A nanobody against a CdiI immunity protein domain

A phenylalanine stands out among the acidic side chains on one face of the target, a CdiI immunity protein domain-containing protein. Its ring offers a nonpolar foothold in a site built mostly from helices.

Target sequence: MSQVQRREAVYDLIQLRCPLQEALARLSTFEWPSQEELATAFARDIGHALDEFWAGKISADDLCVWAEELQGREDIALNPEDRDFLADALFQLSTPEICGPADEVALALRVRLT

Starting nanobody sequence: QVQLQESGGGLVQPGGSLRLSCAASGFTSRRSLLSWVRQAPGEGREWVSSINVRYDKTYYADSVKGRFTIARDNVKNTLYLLMDSLKSDDTAVYYCARRELIERTESWGQGTQVTVSS

This is the structural model for those sequences.
């Protein structure tokens, strides 16, 4: 069942379980668009991506691409209880030309995660 | 092939209102970010407002919050900017833009002039 494999690949992206470009390459093998939301992003997933960025494990460009993918992918739902925060965070992280450099945005978002 | 065309600009007195329209030819996917960007004479481009199509989530620059409203009509495939309480600082060419989030492609209109002058 390719839906099980697809769901796992979507979570690899959301949770950065593997290098970003590897996750994106695997996801490119599935038909687009999906008719179903297969996975859910939570506020803690933002927190994890920020931790990876602060640790130097992903670059500012990686964080931008990651945020754009989560914002744009139809197979990813935003957790309803956190939707406003998640939408705002993904917008800010994916638009550094509007919202400023990644390190400043990341700091502000970390404070909001408390 | 998507083309964007702005309309509704003009000359208006301070405190006045205008509604800008941006008609899109072709399909607008749910994965689109639609934006208004303006450019005053001699200045760089300034982001004004965006709407995420999938979530209908709107975003505004601080300079326009409470005065401008971004909206879209899904059926007519049209993006709007409702501008109230206009000031001379709002004088600019206003562009609409569409970013396809996953494909990371952008389309821009040719712009419409808004002039706020007494």

Every structure and binding outcome described here comes from a model's predictions, and none is measured. Numbering runs sequentially along each chain and follows no antibody scheme.

The phenylalanine is target F91, initially surrounded by binder L33, W47, S50 and Y59. From the binder's CDR2 loop, R54 reaches target E37 and the backbone around R73, while in CDR3, R99 pairs with target E68 and E97. Each round applies one or more replacements to the running best, beginning with this nanobody, and only improvements are carried forward.

Round 1 tries R54K, and predicted binding is weaker. The lysine keeps hydrogen bonds to the backbone of target R73 and I76 but gives up the salt bridge with E37 and the contacts with E74. Although the charge is unchanged, its compact amino group probably spans fewer partners here than arginine's broad guanidinium.

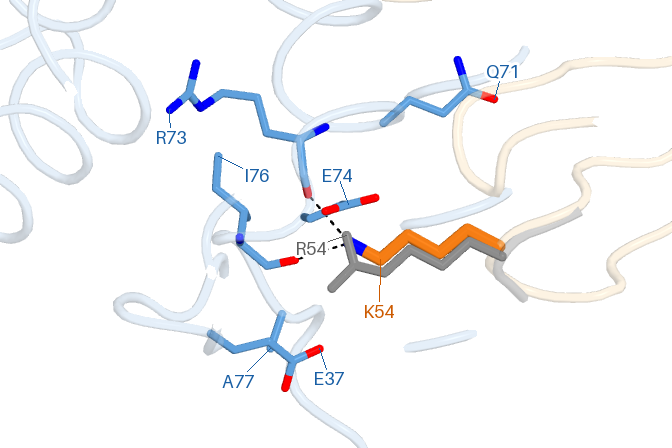
R54K is shown with the old side chain in gray, the new one in orange, and target residues including E37, R73, E74 and I76 in blue. Here and below, any dashes link polar atoms that lie close in one sampled model; a bond that most other predictions lack is treated as absent in the text.

In round 2, L33F+L101V is predicted to impair binding greatly. F33 still meets target F91 and adds Q71, whereas the shorter V101 holds E68 and G72 but loses Q71. Binder S50 also parts from F91. Crowding near that ring or reduced reach at position 101 could be responsible.

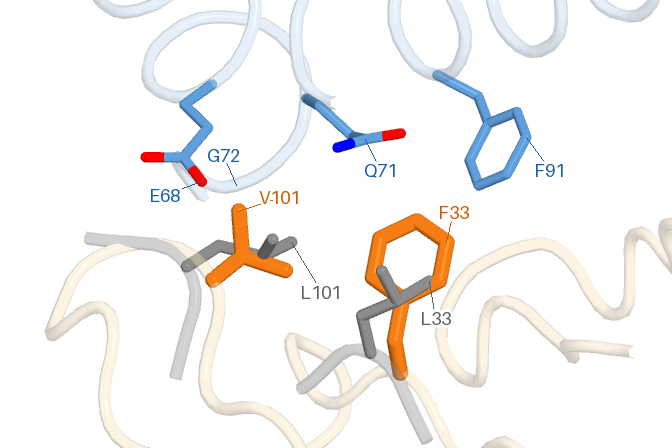
L33F+L101V is shown with target E68, Q71, G72 and F91.

Round 3 combines R54S+R99Y+R104E, and the predicted effect is strongly negative. The arginines being replaced form salt bridges with target E37, E68 and E97, and the variant cannot be placed reliably on the target. Removing so much positive charge, while putting an acid where R104 meets E68, plausibly spoils the match to this acidic surface.

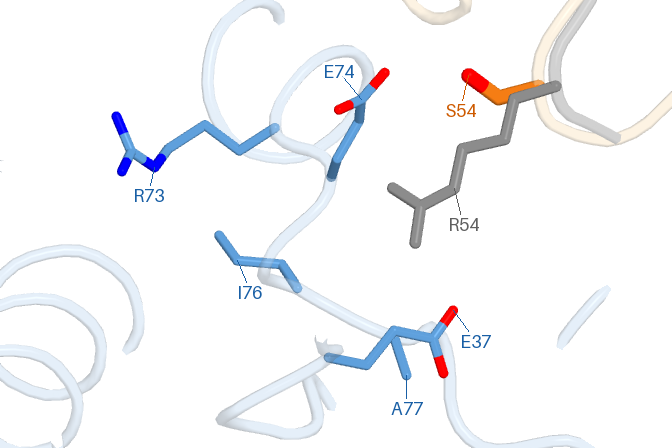
R54S, with the variant laid onto the earlier design's pose, appears near target E37, R73, E74 and I76.

With L101F in round 4, predicted affinity is higher, and the variant becomes the running best. Like leucine, phenylalanine lies against target E68, Q71 and G72. Elsewhere, binder Y59 gains a hydrogen bond to target D88, while R54 lets go of target E74. The ring may cover its patch more fully, though the unchanged partners offer no clear explanation.

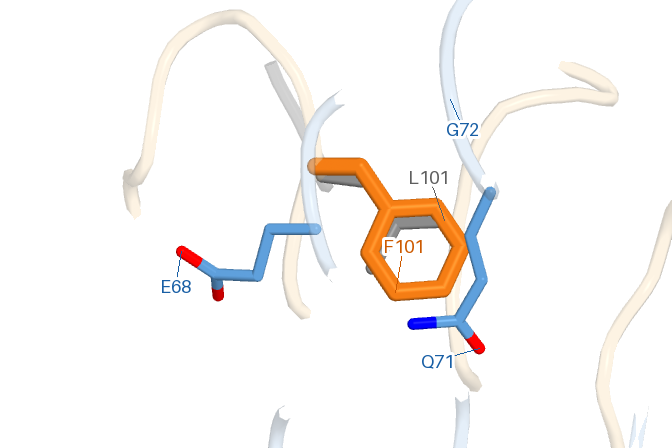
L101F is shown beside target E68, Q71 and G72.

Round 5 introduces T28I+R31K in CDR1, which is predicted to improve binding and is kept. Position 28 has no lasting contact before or after. R31 rests on target W32, G72 and E74, but K31 meets only G72 in this model. Meanwhile, binder R54 and Y55 both engage target Q71, so the benefit may be indirect, and neither replacement can claim it alone.

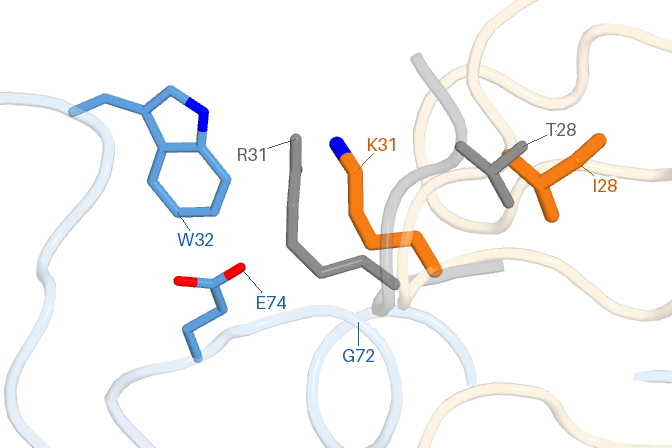
T28I+R31K is shown with target W32, G72 and E74.

For S50R+R99K, in round 6, predicted binding is far weaker. In the running best, S50 just grazes target F91 and I98, and R99 bridges E68 and E97 while hydrogen bonding to the backbone of S94. The variant has no dependable bound arrangement. A long, charged side chain may fit poorly beside F91, but its effect cannot be separated from that of K99.

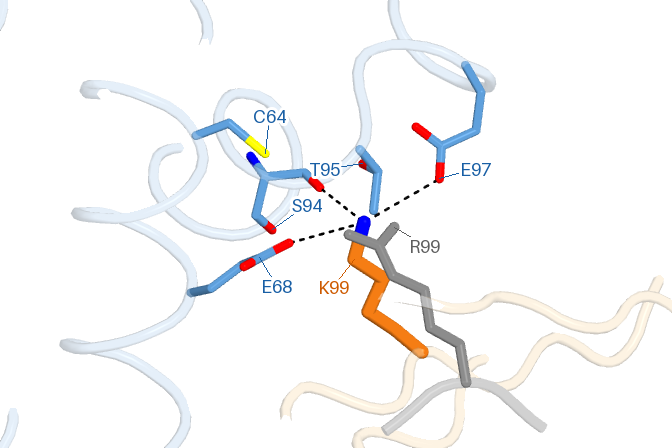
R99K is shown near target E68, S94, T95 and E97.

Round 7 brings N52V+R54K+E100D, and the predicted effect is positive, making this the running best. V52 trades asparagine's hydrogen bond to target Q71 for light contact with Q71 and F91. K54 loses the E37 salt bridge and bonds to the backbone of target L70, R73 and I76. Position 100 makes no steady contact with either acid in place.

Around these replacements, binder R30 settles against target E74, S50 against F91, and Y55 bonds to the L70 backbone. Since R54K alone was unfavorable earlier, a nonpolar residue at 52 may help CDR2 seat itself, although this round does not isolate it.

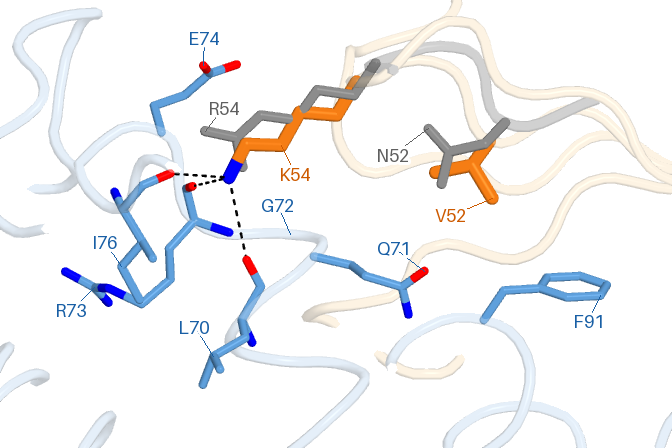
N52V+R54K is shown with target L70, Q71, R73, I76 and F91.

The round 8 variant, I102G, is predicted to bind worse. Isoleucine covers target W32, E69 and G72, whereas glycine offers only a backbone hydrogen bond to E68. That bond apparently does not repay the lost packing, and glycine may also loosen CDR3.

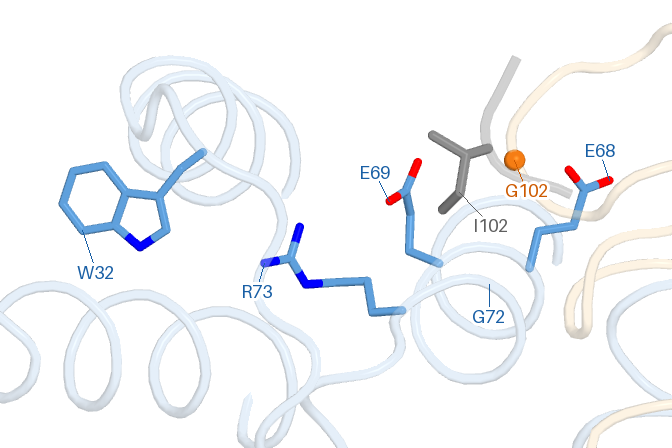
I102G is shown among target W32, E68, E69 and G72.

Round 9 tests S50W+Y55L+R99T, and predicted affinity is much lower. No trustworthy pose emerges, so only the old contacts can guide interpretation. Y55 lies along target Q71, L78, R83 and A87, and leucine lacks its ring and hydroxyl. Threonine cannot reproduce the salt bridges of R99, and tryptophan at 50 may crowd target F91.

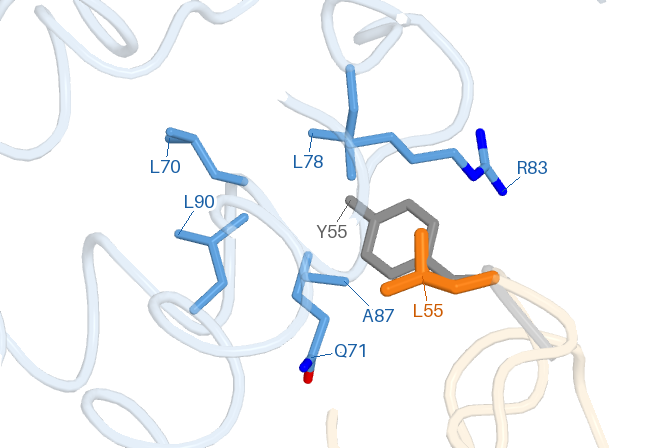
Y55L is shown with target L70, Q71, L78, R83 and A87.

In round 10, K57H+F101T+I102V has a large negative predicted effect. H57 loses lysine's salt bridges to target D84 and D88 and only skims A87. T101 retains target E68 but not Q71, and V102 falls away from W32, E69 and G72. The design seems to lose charge pairing in CDR2 and packing in CDR3 at once.

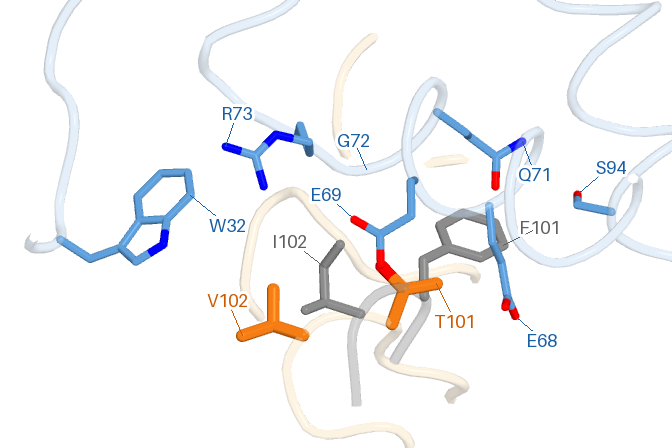
F101T+I102V is shown with target W32, E68, E69, Q71 and G72.

Round 11 makes V52N+V53L+K54R, which is predicted to impair binding. N52 recovers its hydrogen bond to target Q71, R54 bonds to the backbone of Q71 in place of L70, and position 53 remains without a stable partner. Binder K31 takes over target E74 from R30, while S50 loses its packing against F91. The restored polar contacts are evidently not enough to favor this combination.

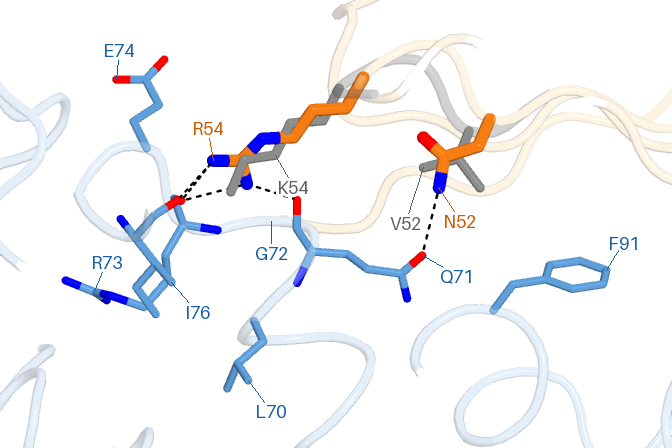
V52N+K54R is shown with target L70, Q71, R73, I76 and F91.

Round 12 takes K54R alone, and predicted binding is essentially unchanged, so K54 stays. Arginine regains target E37 and bonds to the backbone of Q71, R73 and I76, but the binder's bonds to L70 and the pairing of R30 with target E74 disappear. These changes may cancel, which points to position 52 or 53 as the likelier cause of the preceding result.

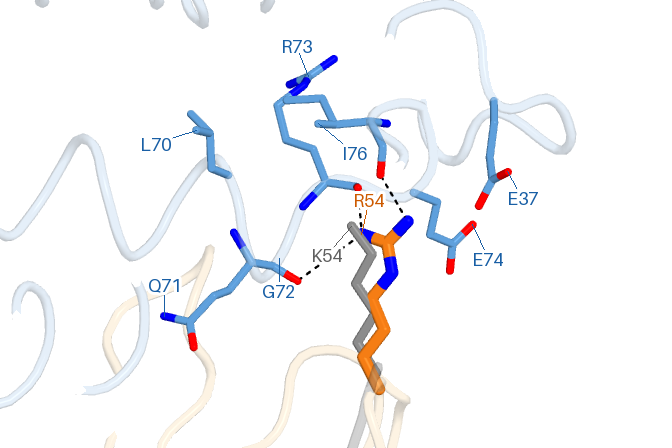
K54R is shown beside target E37, L70, Q71, R73 and I76.

Y59F, in round 13, leaves predicted affinity about the same and is not adopted. Removing the hydroxyl removes a hydrogen bond to target D88, yet the ring still rests on D88 and F91. The ring therefore appears to be the useful part of this side chain.

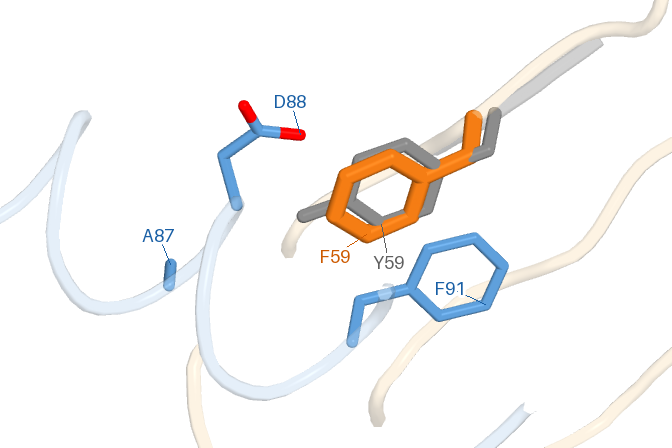
Y59F is shown with target A87, D88 and F91.

Round 14 pairs V52I+R99S, and the variant is predicted to bind far worse. I52 sits more firmly against target F91, but S99 keeps none of arginine's links to E68, E97 or S94. CDR2 also loses hydrogen bonds to the backbone of target L70 and I76. The missing charge between the glutamates is the likeliest cause, though the bulkier I52 may contribute.

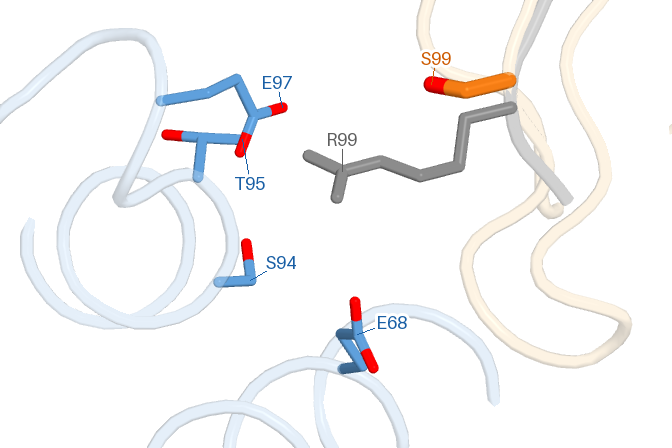
R99S is shown with target E68, S94, T95 and E97.

With V52P+R99K in round 15, predicted binding is weaker. Proline brushes target Q71 and F91 much as valine does, and lysine retains the links to E68, E97 and S94, so the direct contacts do not explain the decline. Binder R30 loses target E74 and Y55 loses its bond to L70, which may reflect a small shift in seating.

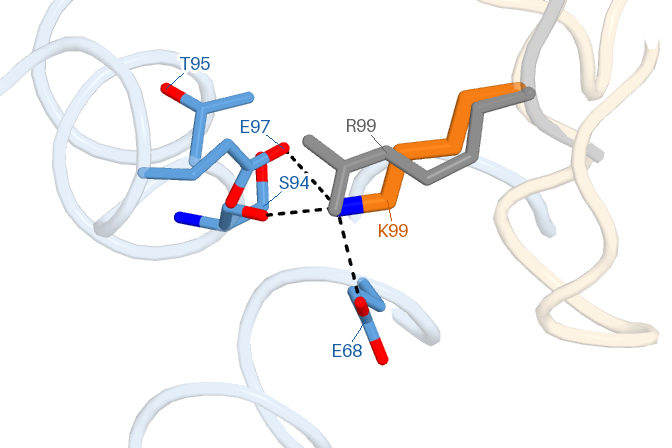
R99K is shown beside target E68, S94, T95 and E97.

Round 16 tries K57F+R99Y, with a negative predicted effect. F57 lies against target R83, D84 and A87 but cannot form lysine's salt bridges to D84 and D88. Y99 touches and hydrogen bonds to target E68 while losing E97 and S94. Aromatic contact seems only a partial substitute for charge pairing.

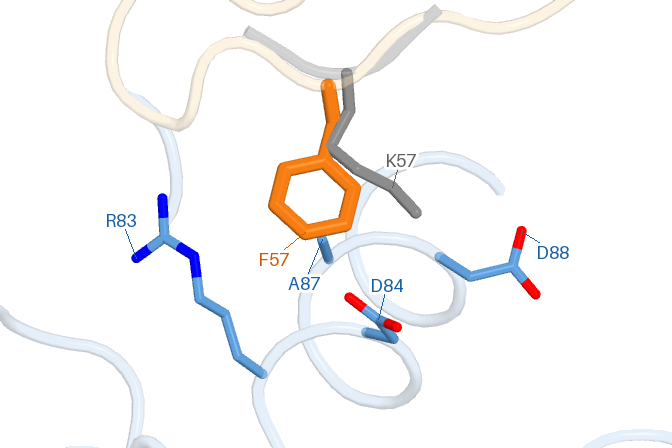
K57F is shown with target R83, D84, A87 and D88.

In round 17, K31R+V52N+I102L gives lower predicted affinity. K31 touches both target W32 and G72 in the running best, and R31 keeps only G72. L102 preserves isoleucine's partners and adds target R73. N52 again bonds to target Q71 as binder S50 withdraws from F91, echoing round 11 and suggesting, without proving, that valine suits position 52 better.

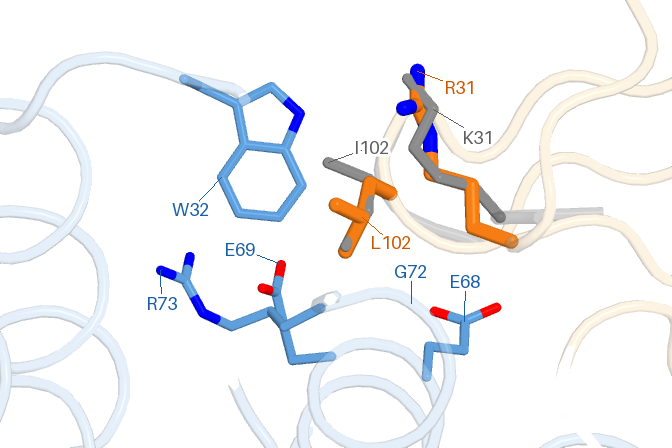
K31R+I102L is shown with target W32, E69, G72 and R73.

Round 18 tests K31L, and predicted binding is much weaker. Leucine stays on target G72 but loses W32, while binder Y55 loses target L70 and Q71, and I102 loses E69. The local change looks small for so large an effect. Lysine's charge may matter near this acidic surface even without a salt bridge of its own.

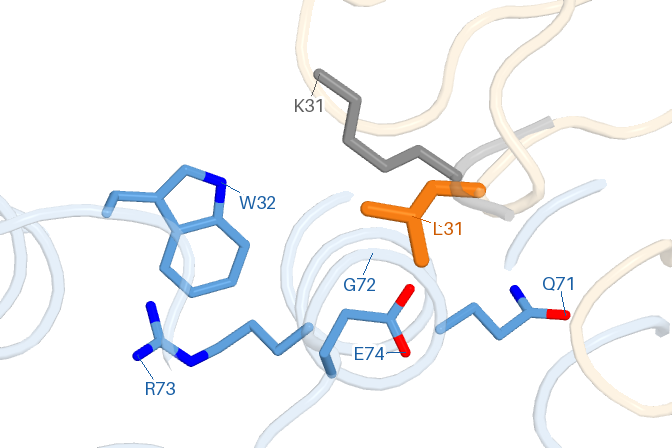
K31L is shown near target W32, G72 and E74.

Round 19 applies F101L, and the predicted effect is neutral, so F101 remains. Leucine meets target E68 and Q71, as the ring does, and adds G72. The advantage of phenylalanine in round 4 thus seems to depend on the surrounding sequence.

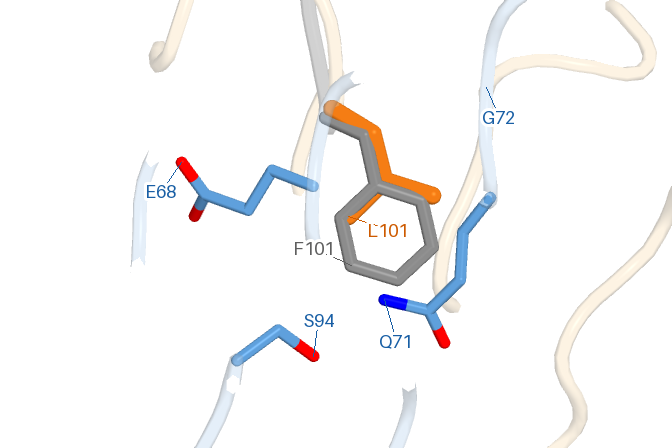
F101L is shown with target E68, Q71, G72 and S94.

The best design overall is that of round 7, carrying T28I+R31K+N52V+R54K+E100D+L101F. It is predicted to bind far better than the starting nanobody, and its interface is modelled with confidence.

Final sequence: QVQLQESGGGLVQPGGSLRLSCAASGFISRKSLLSWVRQAPGEGREWVSSIVVKYDKTYYADSVKGRFTIARDNVKNTLYLLMDSLKSDDTAVYYCARRDFIERTESWGQGTQVTVSS

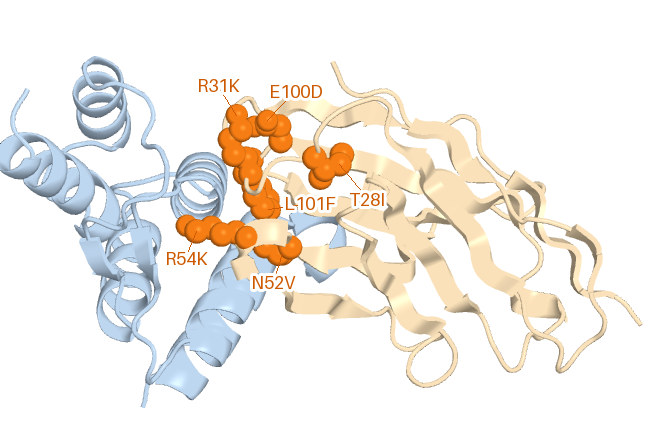
The whole final complex shows the target in pale blue, the binder in pale orange, and the side chains that differ from the start as orange spheres.

The predictions favor a binder that meets this target's acids with positive charge: R99 between target E68 and E97, R104 beside E68, K57 at D84 and D88, and R30 at E74. Every variant that alters R99 fares worse, although each also carries other replacements. Lysine is the preferred residue at binder position 31. At 54, either lysine or arginine can donate hydrogen bonds to the target backbone in the final setting.

Between these charges, the models favor well-sized packing groups. Binder Y55 lies along target Q71 and L78, and L33, a small S50, V52 and an aromatic ring at 59 surround target F91. Leucine or phenylalanine serves at 101, and isoleucine at 102 reaches target W32. The predictions argue against stripping positive charge, shortening the side chains at 101 and 102, or adding bulk at 33 and 50, though the evidence on bulk comes only from combined replacements.